Researcher: A loop leucine, with binder side chains gathered around it, stands out at this site on the HicB family protein from Verrucomicrobiaceae bacterium.

The target sequence is: MVMKTYILIIEGDAVSGYSAYFPDVLGCVTAGDSLDEIRRLAAEALALHLEGDTAPPARSLAEILADPEVASDLDGSELYVPVAYDAEQFAAA

The starting minibinder is: DLERELRREASRLMKRAERDGGGDVDEVLREFRDVADEFSSDDPAIRRILKIFNRELLRYLRR

Structure prediction before any mutation:
């Protein structure tokens, strides 16, 4: 079992709805109506996105916030959620 | 479910773009437009997903 932890950035709120993405896993985008829902959907999307591929490097929250490309999208209202990914879950049985 | 299908197609497009190293930018943008048109909807969830994906794709192609 090789675990990587990707930081999920969640935008929005319970009234307008949530959207979320992983700065380290491009193309892995979700939407949801509650924090529980979007965390679950994001974990599913991450697993499907990485199935059969090499898992990209996972940065810490501090490293992500120091990246000016990521920081330029942030307005300070976001939530940050660590999402564990088992890099070997799709290995042959 | 239309939302799940959209997420799958967006994932495929980004992975291809990354493997090709950004390749032909015009082709990638055309493919994104095709996905956006195929999944066009008044559903707020679909619109949120497309907004973020568009932002990610344009940033990736810019570098």
């Amino acid at each position: 079992m090789v675990m990587k932890t990707y930081i999920l950035i969640i935008e929005g709120d319970a009234v307008s709805g949530y959207s979320a993405y992983f700065p380290d896993v491009l193309g892995c985008v979700t939407a949801g109506d509650s924090l529980d829902e979007i965390r679950r959907l994001a974990a599913e999307a991450l697993a499907l996105h990485l199935e059969g591929d090499t898992a990209p490097p996972a940065r810490s929250l501090a490293e992500i916030l120091a990246d000016p490309e990521v920081a330029s999208d942030l307005d300070g209202s976001e939530l940050y959620v660590p999402v564990a990914y088992d890099a070997e879950q799709f290995a042959a049985a | 479910d239309l939302e799940r299908e959209l997420r799958r197609e967006a994932s495929r497009l980004m992975k291809r773009a990354e493997r090709d190293g950004g390749g032909d930018v015009d082709e990638v943008l055309r493919e994104f437009r095709d996905v956006a048109d195929e999944f066009s909807s008044d559903d707020p969830a679909i619109r949120r997903i497309l907004k973020i994906f568009n932002r990610e794709l344009l940033r990736y192609l810019r570098r």

Modeller: That is the target's Leu26, met by the binder's first and third helices. All structures and outcomes here come from computational predictions of the interface, not measurements.

Researcher: Take R48N+R59A. Binder Arg48 rests on target Ser19, and Arg59 forms salt bridges with target Glu69 and Asp73. Is this a better binder?

Modeller: No, it is predicted to be far poorer, with no reliable placement on the target. Either substitution could be responsible.

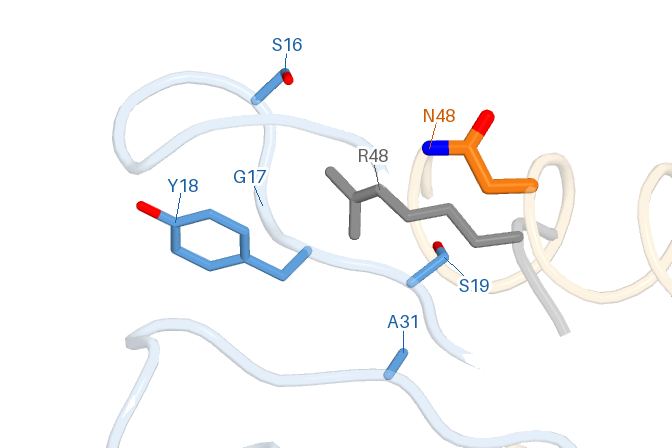
R48N near target Tyr18 and Ser19, with the old side chain gray, the new one orange and target residues blue. Dashes in these pictures mark polar contacts in a single prediction; only those that persist from model to model count as bonds in the text.

Researcher: Binder Ala45 only grazes target Ala31. How does A45R affect complex formation?

Modeller: It is predicted to be favoured, so this becomes the working design. Arg45 hydrogen-bonds to the Ala31 backbone and pairs with target Asp33 and Glu37, while binder Arg48 also reaches Asp33. A long, positive side chain seems to suit this acidic patch.

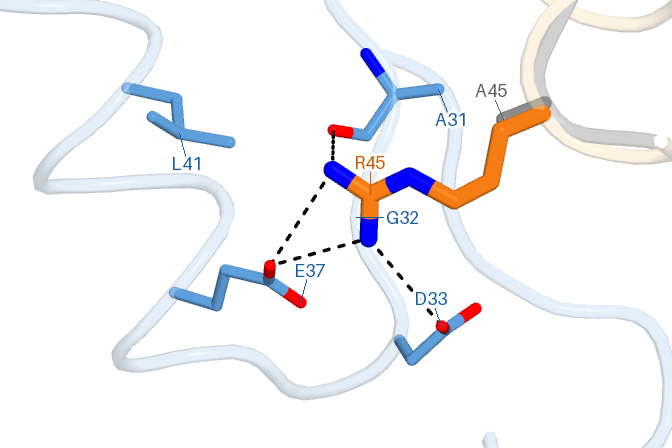
A45R beside target Ala31, Asp33 and Glu37.

Researcher: Binder Asp34, on the second helix, has no lasting target contact. Would D34A help or hurt?

Modeller: Neither, in the predictions. Alanine also stays clear of the target, and we keep Asp34.

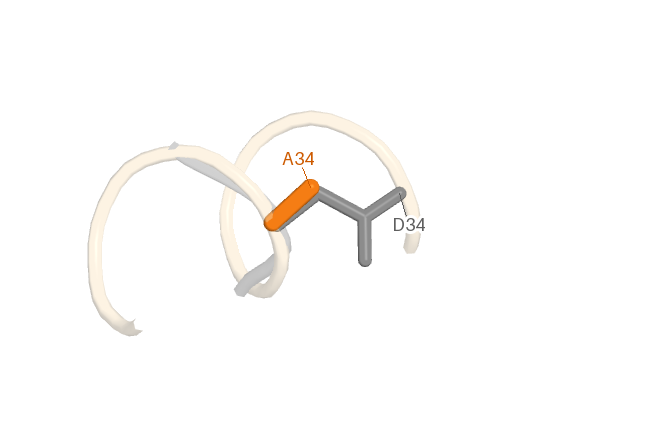
D34A, with no target residue close enough to draw.

Researcher: Binder Ala10 brushes target Gly27, and binder Glu27 is off the interface. Should I expect A10L+E27A to boost binding?

Modeller: Yes, a boost is predicted, and both carry forward. Leu10 only skims target Gly27 and Val29, but binder Phe53 now meets Val29 and Glu18 meets Leu26. Leucine may firm up the nearby packing, though neither substitution is isolated.

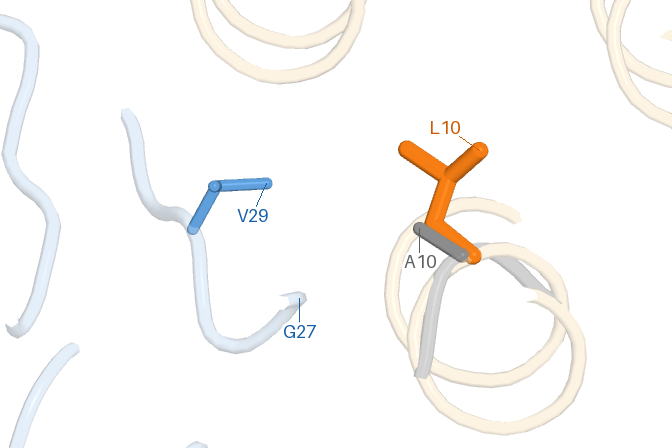
A10L near target Gly27 and Val29.

Researcher: Binder Ser11 hydrogen-bonds to target His49, and Arg59 engages Glu69 and Asp73. Which binds more tightly, S11N+R59H or the working design?

Modeller: The working design, by a large predicted margin. Asn11 still bonds to His49, while His59 trades the Asp73 salt bridge for a hydrogen bond and leaves Glu69. These contacts don't settle which substitution costs more.

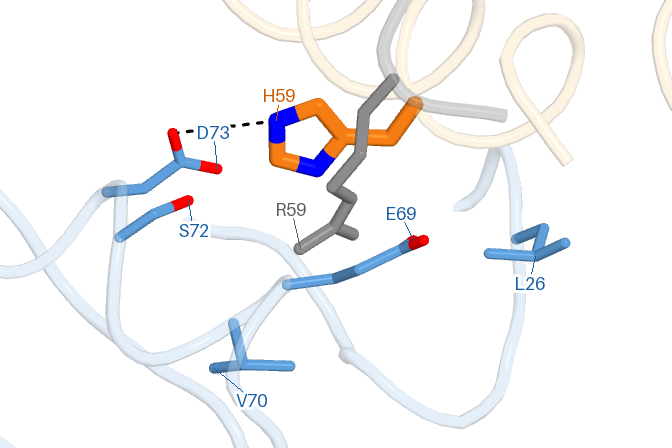
R59H near target Glu69, Ser72 and Asp73.

Researcher: Binder Arg7 lies against target Thr30. Is R7W+R59H, again replacing the arginine at Asp73, an upgrade or a downgrade?

Modeller: A sideways move in the predictions, so neither is kept. Trp7 spreads over target Thr30, Leu41, Glu44 and Ala45, and His59 bonds to Glu69 and Asp73. Either tryptophan offsets a cost of histidine, or Asn11 caused much of the previous decline.

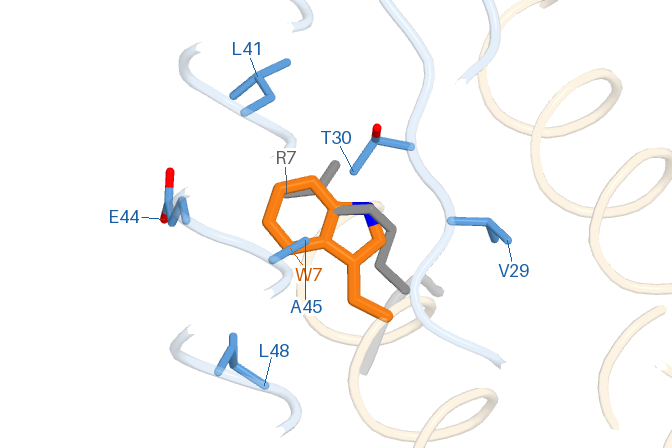
R7W among target Thr30, Leu41, Glu44 and Ala45.

Researcher: L10M+R45L alters the binder's light touch on Gly27 and Val29 and its salt bridges to Asp33 and Glu37. Is it a better binder?

Modeller: No, it is predicted to be much poorer. Met10 just grazes Val29, and Leu45 keeps only the packing on Ala31. The lost charge pairing is a likely cause, though methionine may contribute.

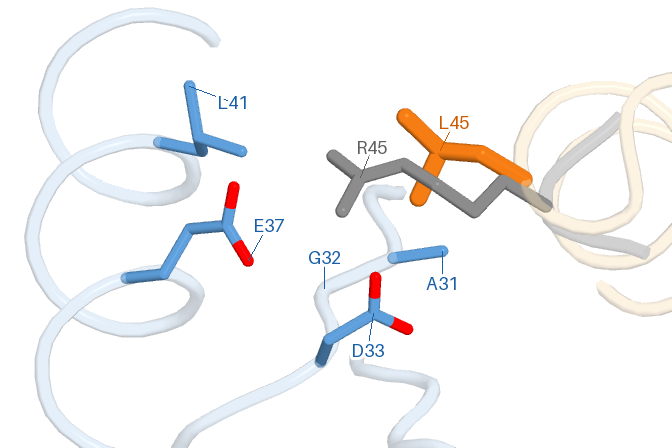
R45L beside target Ala31, Asp33 and Glu37.

Researcher: Binder Asp37 makes no consistent target contact. What does D37E do to complex formation?

Modeller: It is predicted to leave it unaffected. The longer acid doesn't engage the target either, and Asp37 stays.

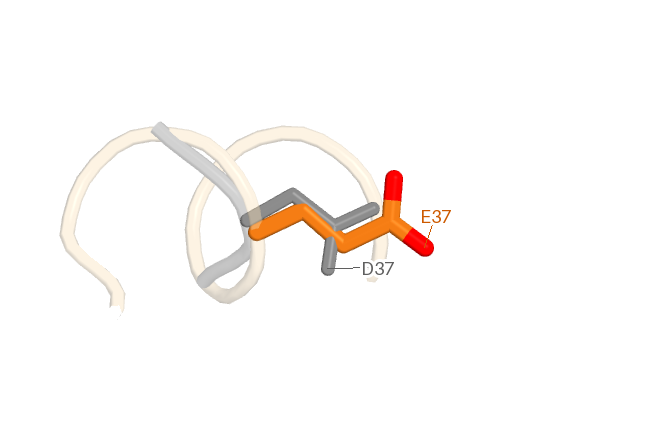
D37E, with no target residue within drawing range.

Researcher: Binder Arg8 has no stable partner on the target. Would R8S help or hurt?

Modeller: Neither is predicted. Serine finds no partner either, so this charge looks dispensable for the interface. We retain Arg8.

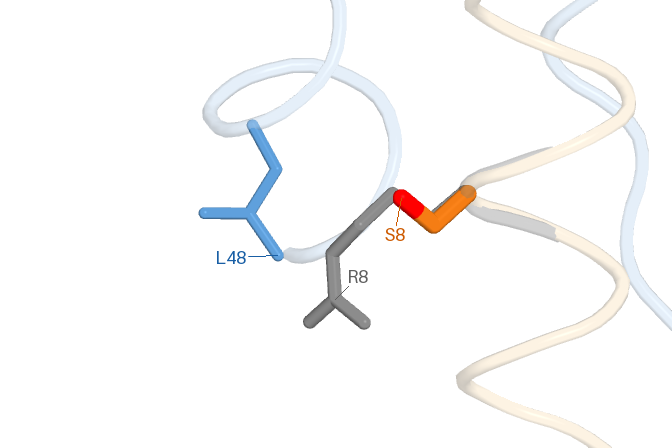
R8S near target Leu48.

Researcher: Binder Arg48 bonds to the backbone of target Ser16 and Tyr18 and pairs with Asp33, while Ile49 rests on Ala31. Should R48H+I49K boost binding?

Modeller: No, expect a steep decline, with no dependable docking predicted. Histidine lacks arginine's reach, and lysine puts a charge on a nonpolar contact. Both variants replacing Arg48 fare this way, which suggests it matters, but each has a second substitution.

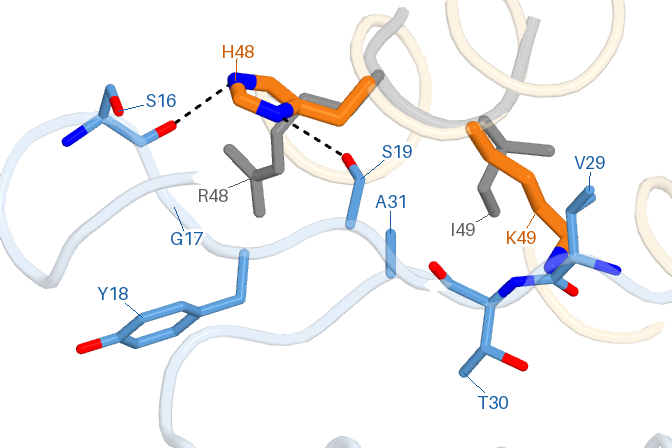
R48H+I49K near target Ser16, Tyr18, Ser19 and Ala31.

Researcher: Binder Arg7 contacts Thr30, and Glu56 lies on Leu26 while bonding to the target's Gly27 backbone. Which binds more tightly, R7E+E56Q or the working design?

Modeller: R7E+E56Q is predicted to, and becomes the working design. Glu7 keeps Thr30 and adds a hydrogen bond to the Ala31 backbone, which Arg45 gives up. Gln56 preserves glutamate's contacts without its charge, which may be easier to bury against a loop. The credit can't be divided.

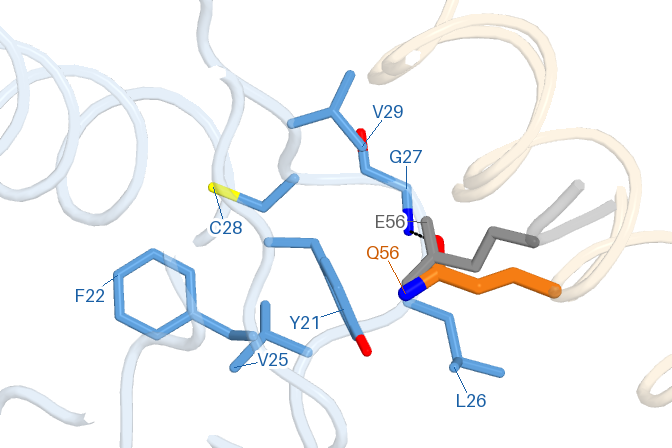
E56Q beside target Leu26 and Gly27.

Researcher: E7T+Q56Y replaces the binder residues bonded to the Ala31 and Gly27 backbones. Upgrade or downgrade?

Modeller: A large predicted downgrade. Thr7 only skims target Val29 and Ala45, and Tyr56 turns to target Tyr21. Both backbone bonds vanish, and the ring may be too bulky for glutamine's place.

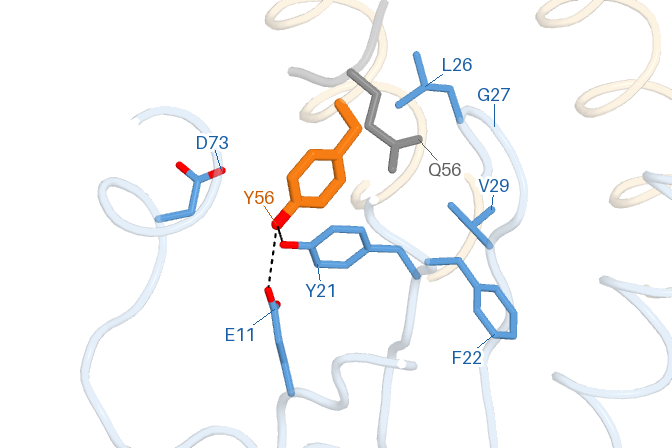
Q56Y near target Tyr21, Leu26 and Gly27.

Researcher: Binder Ile52 sits against target Tyr21. Is the I52T version a better binder?

Modeller: No, it is predicted to be poorer, even though Thr52 touches Tyr21 and Val29 and hydrogen-bonds to Ser19. That aromatic and aliphatic surface probably prefers the larger, nonpolar side chain.

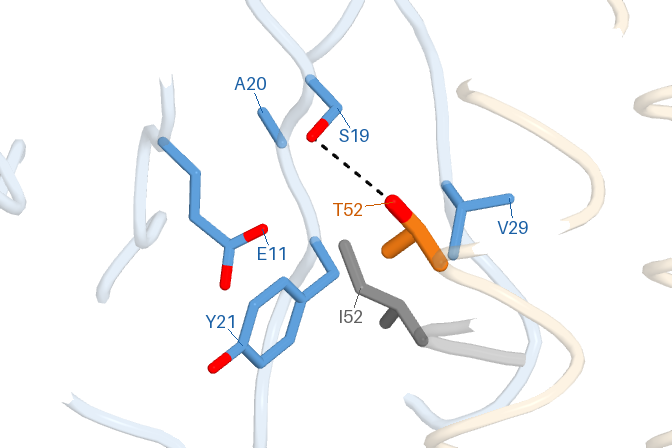
I52T near target Ser19, Tyr21 and Val29.

Researcher: Binder Glu7 contacts Thr30 and the Ala31 backbone. How does E7I alone affect complex formation?

Modeller: It is predicted to be disfavoured. Ile7 keeps Thr30 but cannot make the hydrogen bond, though Arg45 regains its own bond to Ala31. The lost bond or an awkward branched shape could be responsible.

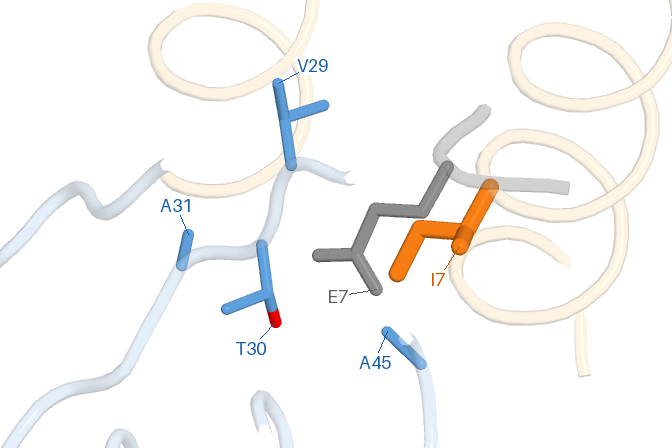
E7I near target Val29, Thr30 and Ala31.

Researcher: Binder Glu18 brushes Leu26, while Arg45 lies along target Gly17, Tyr18 and Ala31 and pairs with Asp33. Would E18V+R45T help or hurt?

Modeller: Hurt, the predictions say. Val18 remains marginal, and Thr45 touches only Ala31. Like alanine and leucine there, threonine offers Asp33 no charge, which is the likelier explanation.

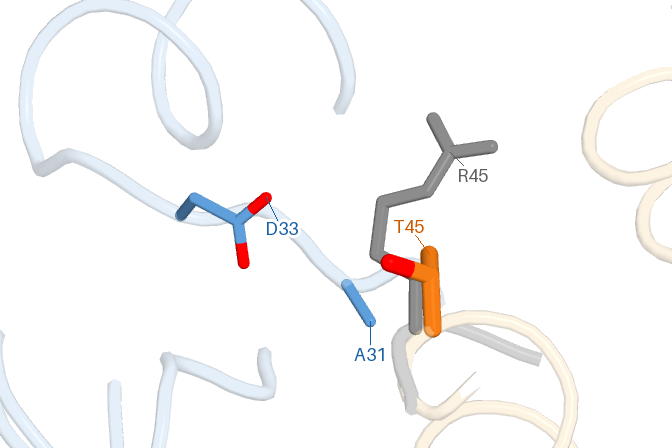
R45T near target Ala31 and Asp33, with the old binder laid onto the new pose.

Researcher: Should E7Q+Q56D, at the binder positions bonded to Ala31 and Gly27, boost binding?

Modeller: No, a decline is predicted. Gln7 shifts to target Ala45, and Asp56 keeps Leu26 but loses Gly27. Aspartate may be too short for that bond, although both positions lose contacts.

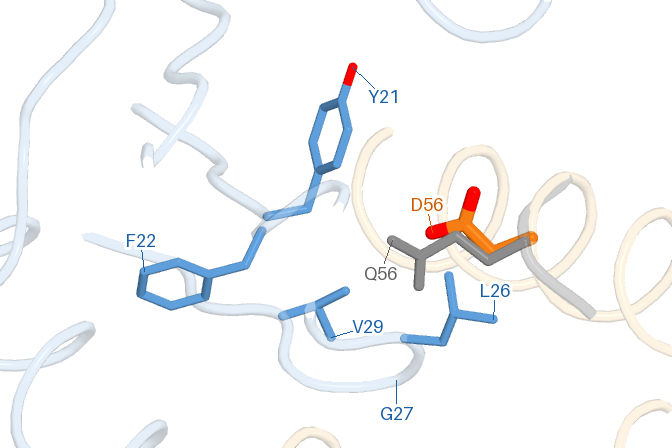
Q56D beside target Leu26 and Gly27.

Researcher: Binder Arg55 now hardly reaches Asp73. Which binds more tightly, R55M or the working design?

Modeller: They look equivalent in the predictions, so Arg55 stays. Methionine rests against Asp73, and there is probably little charge pairing to lose.

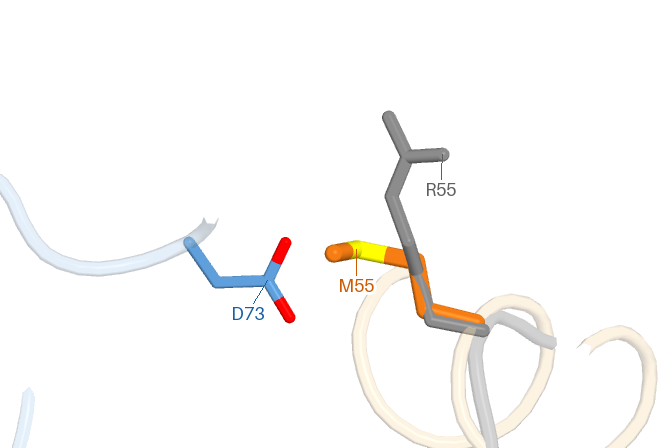
R55M beside target Asp73.

Researcher: Binder Leu29 is off the interface, while Arg59 engages target Glu69, Ser72 and Asp73. Is L29M+R59N an upgrade or a downgrade?

Modeller: Neither is predicted, and we keep neither. Met29 finds no partner, and Asn59 retains only packing on Glu69. Arg59 therefore seems less important than its contacts suggest.

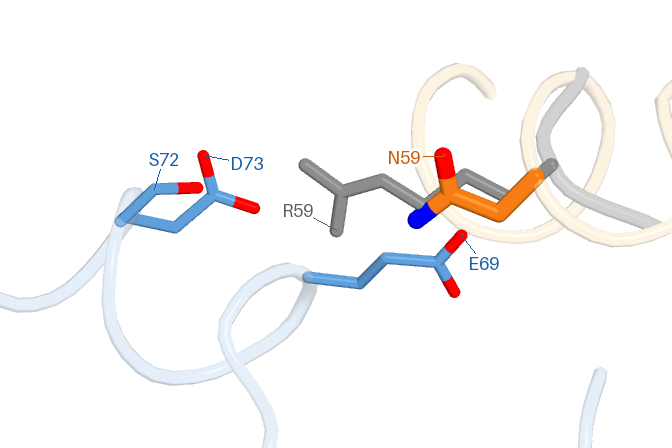
R59N near target Glu69, Ser72 and Asp73.

Researcher: E7A+E18Q alters the binder's contacts with Thr30 and Ala31 and its light touch on Leu26. Is it a better binder?

Modeller: No, they are predicted to be on par, and the working design stands. Ala7 skims Gly27 and Val29, and Gln18 still brushes Leu26. Unless Gln18 compensates, Glu7's hydrogen bond is dispensable, so isoleucine's shape may explain its penalty.

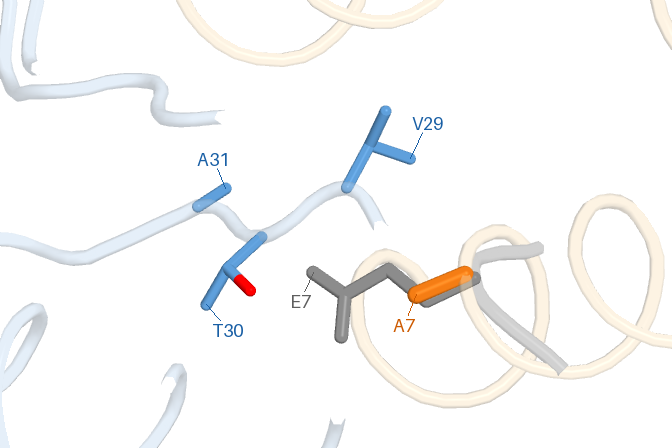
E7A near target Val29, Thr30 and Ala31.

Researcher: Which design comes out best overall?

Modeller: The one carrying R7E+A10L+E27A+A45R+E56Q, predicted to bind far better than the start, with a confidently modelled interface.

Its sequence is: DLERELERELSRLMKRAERDGGGDVDAVLREFRDVADEFSSDDPRIRRILKIFNRQLLRYLRR

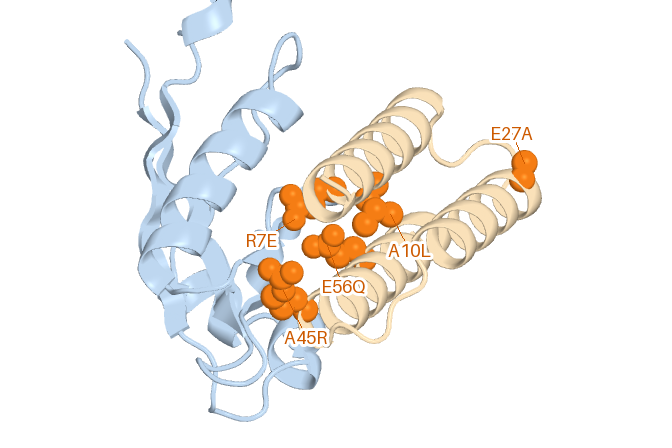
The final complex, with the target pale blue, the binder pale orange and side chains that differ from the start as orange spheres.

Researcher: So what does this target want from a binder?

Modeller: The predictions favour arginine at binder position 45, facing target Asp33, and probably at 48, bonding around Ser16 to Ser19. They favour nonpolar Ile52 against Tyr21, likely Ile49 near Val29, and a glutamine-length side chain at 56 reaching the Gly27 backbone. Leu10, Ala27 and Glu7 arrive in improving pairs without individual proof.

Binder Met14, Phe53 and Tyr60 cover the Leu26 and Gly27 loop, and Lys15 pairs with target Asp53, but none is varied. Ser11, at target His49, is safest retained. Positions 8, 34, 37 and 55, and apparently 59, tolerate some substitution.

The predictions argue against uncharged residues at 45, threonine at 52 and isoleucine at 7. On evidence from paired substitutions, they also discourage shortening Arg48, charging 49, and placing tyrosine or aspartate at 56.